A binder for this site on the TIGR03668 family PPOX class F420-dependent oxidoreductase had to cover tryptophans and leucines spread over a sheet and its flanks, while accommodating the arginines and hydroxyl groups among them. Burying nonpolar surface is favorable, but burying a polar group without a partner is costly. All structures and binding outcomes described here were computed, not measured.

The target sequence was: MATLDDVRAQLEAARHGYLSTASADAAPHLQPVVFQVVGEAVYIAIDEKPKTTLRLRRLTNIEENPRFALLIDHYDDDWSRLWWVLLRGPAEALWPSEWDAEEAERVIAALRGKYPQYESMDLEERPLLRLRPDRVTRWSASGDYR

The starting design, a helical minibinder of 76 residues, was: GQTPAQILQSQVEVFEKDFKDTEAERKAFEAFRAVVEEAFAENGLDFNDPNAKMSPDAFRDIYTARMIAAVRQFVQ

Modelled complex:
């Protein structure tokens, strides 16, 4: 079983992933996300228009079933260079009124450092998803994750 | 080196090792494997043949099915 530390470099470098959440009925919802690993968790900012049906579904799914799967898939047409990382664990939606100020400050800074596009966005007014991996699965065609 | 079929099959082996500790995990793995096996069959290939020859399109179809299955089956 791999650990979060085993894949930290891959998470820091990867530009996007695929997040799966499920309703109480376990119907999965899958969507592309951007993210950053900070400490022992992975964080996703809900973008500046959280009123869309898809964004509401993701938050509702986590409130009903607080689990996630996040896939980082490294595709290359040279199939010997393929690898992926799958994270699973508890998930929590964190609304701005509920934030720990120091945690939120670090997470927002980390997201803005990784995605310059966030510099012009009001992340302080948007919910965060905190994903705490309790299972890490990885695979590589060559044993190399570069 | 590994054949394209062996590459795809080795991914299933990793999930089998990591998803065997509870009944829920075993059921999720069986559902995942079934999706991959069906993707092989839809491309005229036998999942149990380590020497199955496949086009780049067939490889990409099966690889994509594996990705979708992984995030769908393992969210629980």
């Amino acid at each position: 079983m791999a650990t979060l530390d085993d894949v930290r470099a891959q998470l820091e470098a990867a530009r996007h992933g695929y997040l799966s959440t499920a309703s109480a009925d376990a119907a999965p919802h899958l969507q592309p996300v951007v993210f950053q690993v900070v400490g022992e968790a992975v964080y996703i900012a809900i973008d500046e228009k959280p009123k869309t049906t898809l964004r509401l579904r993701r938050l509702t799914n986590i409130e009903e079933n607080p689990r996630f799967a996040l896939l980082i898939d490294h595709y290359d047409d040279d199939w010997s260079r393929l690898w992926w990382v799958l994270l699973r664990g508890p998930a929590e939606a964190l609304w701005p009124s509920e934030w720990d100020a120091e945690e939120a400050e670090r997470v927002i800074a980390a997201l803005r450092g990784k995605y310059p596009q966030y510099e012009s966005m009001d992340l302080e007014e948007r919910p965060l998803l905190r994903l705490r991996p309790d299972r890490v699965t990885r695979w590589s065609a060559s044993g190399d994750y570069r | 080196g590994q054949t394209p079929a062996q590459i795809l099959q080795s991914q299933v082996e990793v999930f089998e090792k990591d998803f065997k500790d509870t009944e829920a995990e075993r059921k999720a793995f069986e559902a995942f494997r079934a999706v991959v096996e069906e993707a092989f069959a839809e491309n005229g290939l036998d999942f149990n043949d380590p020497n199955a020859k496949m086009s780049p399109d067939a490889f990409r179809d099966i690889y994509t099915a594996r990705m979708i299955a992984a995030v769908r089956q393992f969210v629980q």

Each trial altered the best design so far, called the incumbent. Changes always refer to binder residues.

Trial 1 combined D18V and Y63K, and the prediction was that the target would be held far more weakly. Binder D18 and Y63 had hydrogen-bonded to target T137 and D73, respectively. Valine has no hydrogen-bonding side chain, and lysine lacks the ring that lay against target Y75 and L82. Either loss could have mattered, but the variant could not be placed reliably.

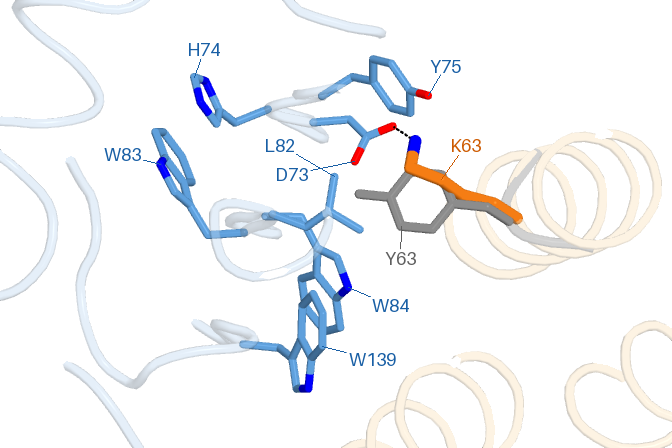
Y63K is shown near target D73, Y75 and L82, with the old side chain gray, the new one orange and target residues blue. In every panel, a dashed line is a polar contact in that particular model; some don't hold up in repeat predictions, and the text doesn't count them.

Trial 2 checked E25R and F59Y in silico, and the pair looked like a downgrade. Binder E25, in helix 2, had formed a salt bridge with target R135, while F59, in helix 3, had rested on target W79 and L82. Charge reversal and an added hydroxyl were both plausible liabilities, though the new contacts were uncertain.

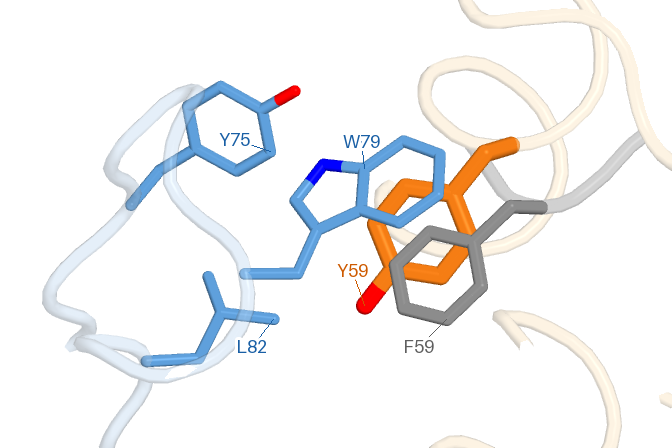
F59Y is shown with target Y75, W79 and L82.

Against the incumbent, V14F with M67V in trial 3 likely lost on predicted binding. Binder V14 had touched target W139, and M67 had reached target Y18, L71 and D73. Enlarging one side chain and shortening the other may have spoiled the fit, but no dependable pose emerged.

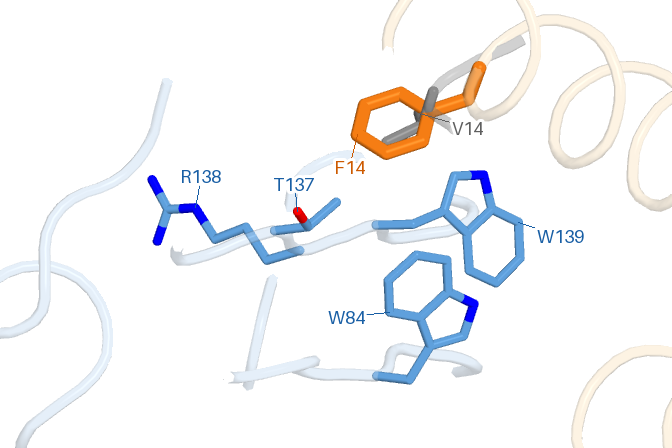
V14F is shown with target W84, T137 and W139.

Trial 4 made E25R alone, a change expected to leave the target far more weakly held. The variant's position was unresolved, but replacing the acidic partner of target R135 with another arginine presumably turned attraction into repulsion. The contacts did not explain why the loss had been milder alongside F59Y.

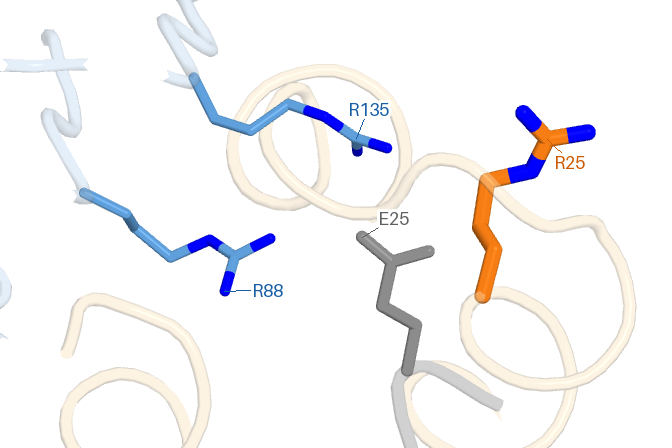
E25R, laid onto the earlier design's pose, is shown with target R88 and R135.

When modelled in trial 5, D18E with F59D looked like a step down. The longer acid may have disturbed the hydrogen bond from helix 1 to target T137, while aspartate put a charge where a ring had met target W79 and L82. No trustworthy structure was available to separate these explanations.

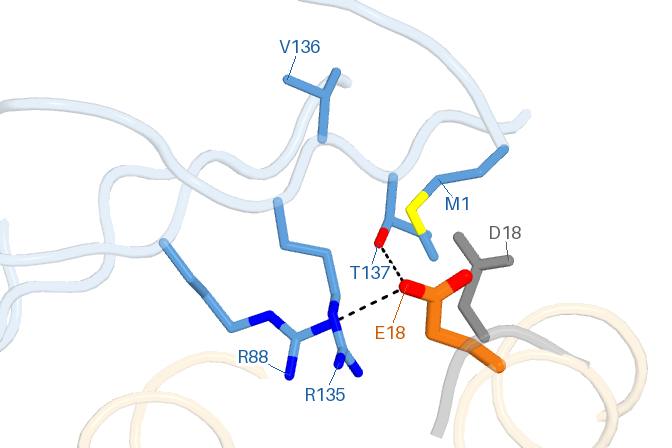
D18E is shown with target R88, R135 and T137.

In trial 6, I7Y with F74Y likely trailed the incumbent in computed binding. Binder I7 had lain against target W79 and W139, and F74, just past helix 3, against target L86. Larger, more polar tyrosines may have suited these nonpolar contacts poorly, although their placement remained uncertain.

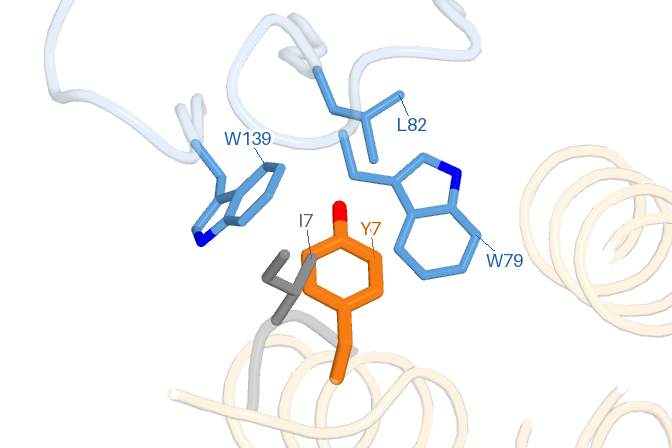
I7Y is shown with target W79, L82 and W139.

Trial 7 paired E25A with F59T, and the predicted hold on the target was much weaker. The changes removed both the charge that paired with target R135 and the ring that covered target W79 and L82. The model settled on no clear arrangement, and the starting design remained the incumbent.

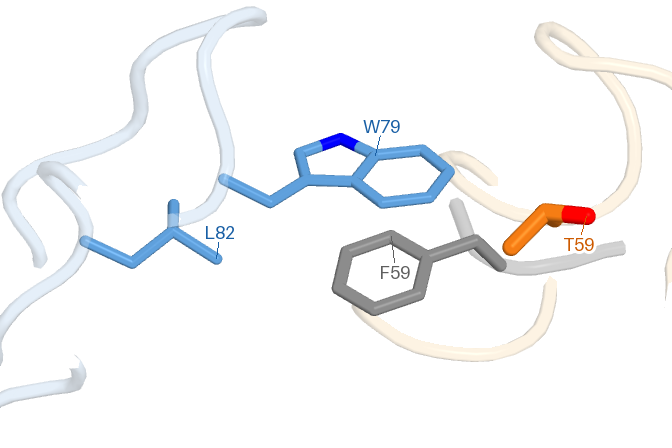
F59T, laid onto the earlier design's pose, is shown with target W79 and L82.

Trial 8 examined V35T and R72A in silico, and they looked like a large upgrade. Binder position 35, in helix 2, made no lasting target contact before or after, and position 72, in helix 3, touched target P28 as either residue. Elsewhere, binder F19 gained packing on target L86 and binder Y63 on target W84, while binder R66 lost its salt bridge to target D73. The interface may have resettled, but neither change could be credited alone. Both were carried forward.

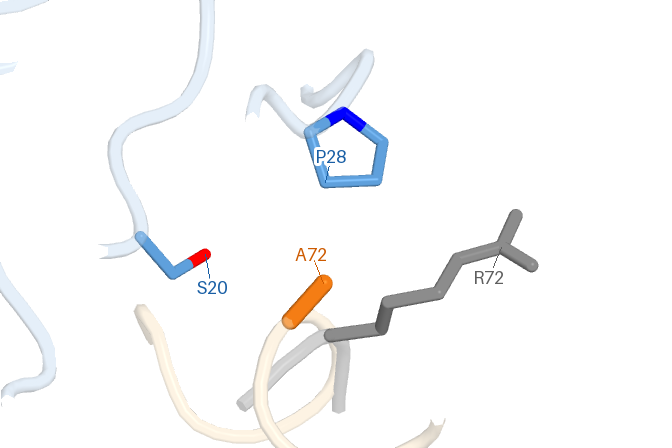
R72A is shown with target S20 and P28.

Against this new incumbent, V14Q with R60P in trial 9 likely lost heavily on predicted binding. Binder Q14 still touched target W139, while position 60 exchanged target Y75 for W79. A polar amide on a tryptophan face could have been costly, as could a proline interrupting the backbone hydrogen bonds of helix 3.

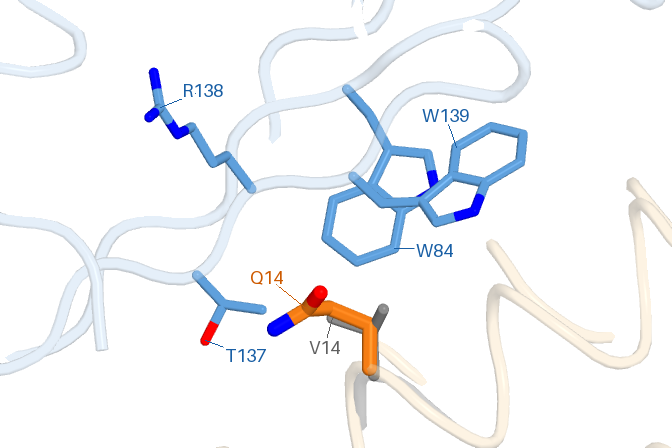
V14Q is shown with target W84, T137 and W139.

Trial 10 introduced F19Y, which was expected to loosen the hold on the target greatly. In the loop after helix 1, binder F19 had packed against target L86 and R88. Tyrosine added a hydrogen bond to R88 but gave up L86, and binder Y63 parted from target W84. The new bond apparently did not repay the lost nonpolar packing.

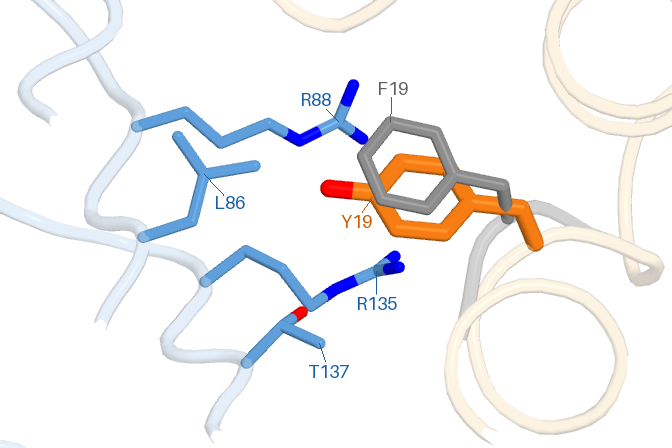
F19Y is shown with target L86 and R88.

Checked computationally in trial 11, Q11M looked like an upgrade. In helix 1, binder Q11 had hydrogen-bonded to target W84 and leaned on W139, whereas methionine packed against both rings. Binder I7, I68 and A72 also gained contacts with target A141, W84 and L30, respectively, although contacts with target Y75 lapsed. A flexible nonpolar chain seemed to suit the tryptophans better than an amide, and M11 was kept.

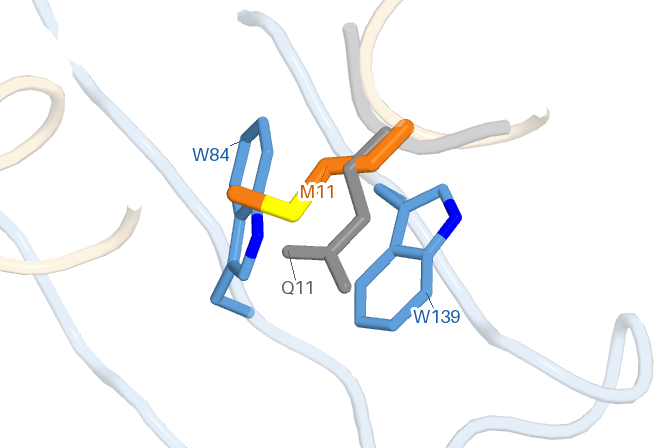
Q11M is shown with target W84 and W139.

In trial 12, M11F with F15K likely fell far behind the incumbent in modelled binding. Binder F11 still reached both tryptophans, but K15 made no stable contact where phenylalanine had covered target W84 and L86. Binder D18 gained a salt bridge to target R88 without rescuing the design. Lost hydrophobic cover was a plausible cause, though crowding by F11 could not be excluded.

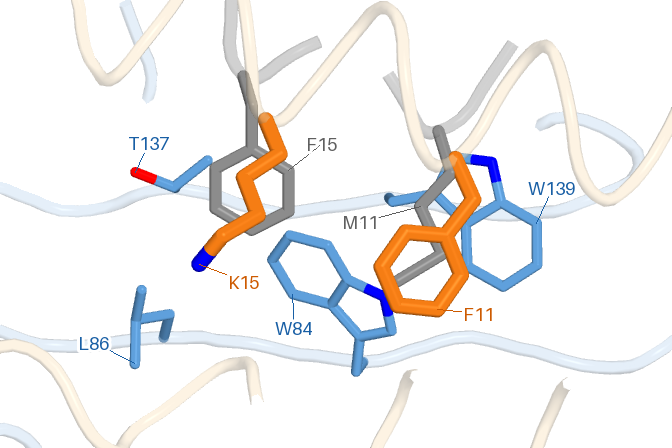
M11F and F15K are shown with target W84, L86, T137 and W139.

Trial 13 made R60H, with the prediction that the target would be held more weakly. Binder R60 had only grazed target Y75 and W79, whereas histidine packed against Y75 and hydrogen-bonded to it. However, binder P56 lost contact with target W79, and binder V75 with target A22, which may have outweighed the local gain.

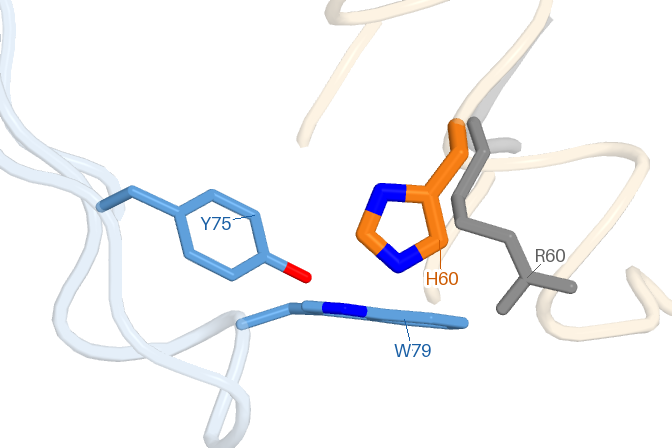
R60H is shown with target Y75 and W79.

Trial 14 modelled F15L together with R60H, and the pair looked like an improvement. Binder H60 again bonded to target Y75. In helix 1, L15 kept target W84 but released L86, and binder V71 gained contact with W84. Since R60H alone had lost, the gain pointed to F15L, at least in the presence of H60. The smaller leucine perhaps let helix 3 settle against the tryptophan. Both changes were retained.

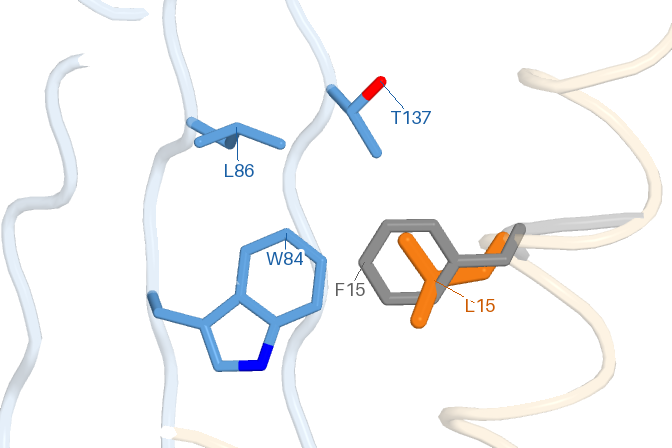
F15L is shown with target W84, L86 and T137.

Against that incumbent, M54A with I68A in trial 15 likely lost by a wide margin on predicted binding. Binder loop residue M54 had merely brushed target W79, and alanine made no steady contact. In helix 3, I68 had packed against target W84, but A68 only skimmed target L30, and binder V71 also left W84. Thinner packing there may have been responsible, although neither change was tested alone.

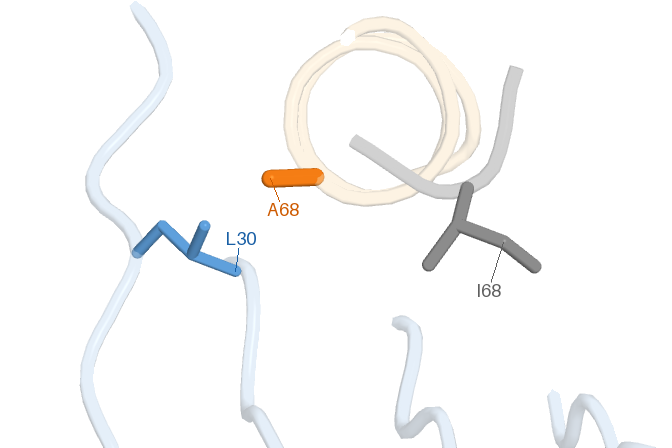
I68A is shown with target L30, the old binder laid onto the new pose.

Trial 16 combined D21E and A72H, which were expected to weaken the hold on the target. Binder loop position 21 kept its salt bridge to target R135. Binder A72 had made a backbone hydrogen bond to target S20 and touched L71, whereas histidine rested on target P28. Binder I68 and V71 both left target W84, suggesting that the bulkier residue displaced helix 3, though E21 might have contributed.

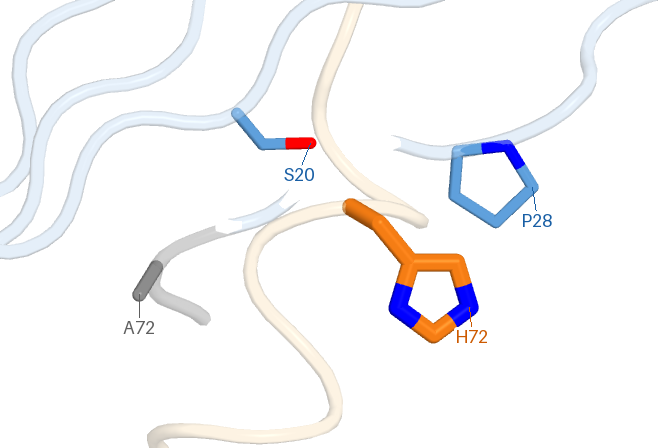
A72H is shown with target S20 and P28, the old binder laid onto the new pose.

The best design was therefore that of trial 14, carrying Q11M, F15L, V35T, R60H and R72A. Its interface was confidently modelled, and its predicted binding was far better than that of the start.

Its sequence was: GQTPAQILQSMVEVLEKDFKDTEAERKAFEAFRATVEEAFAENGLDFNDPNAKMSPDAFHDIYTARMIAAVAQFVQ

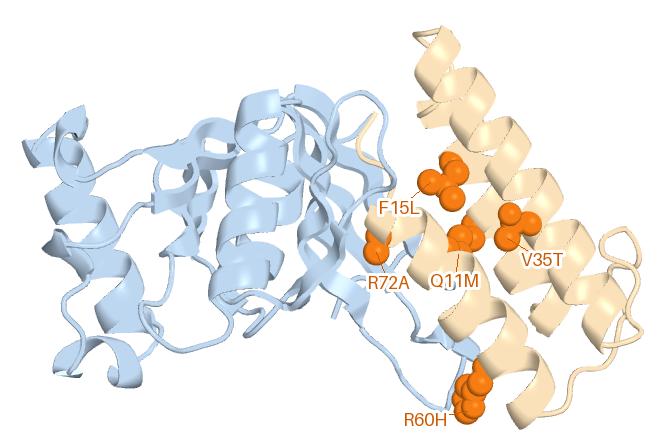
The final complex is shown with the target pale blue, the binder pale orange and side chains that differ from the start as orange spheres.

Overall, the predictions favored moderately sized nonpolar side chains over the target's tryptophans. Binder M11, L15, I68 and V71 covered target W84, binder I7 and V14 met target W139, and binder F59 lay on target W79. Binder F19 and F74 supplied nonpolar rings for target L86. Around this core, the favored designs kept binder D18 for target T137, the acids D21 and E25 for target R135, and a small residue at binder position 72. The separate value of T35 was unknown, and H60 was favored only alongside L15.

The predictions argued most directly against a positive charge at binder position 25 and an added hydroxyl at 19. Paired changes also cautioned against charge at 15 or 59, proline in helix 3, truncation at 68 and bulk at 72. An extra hydrogen bond or salt bridge was not enough by itself to improve predicted binding when nonpolar packing was lost.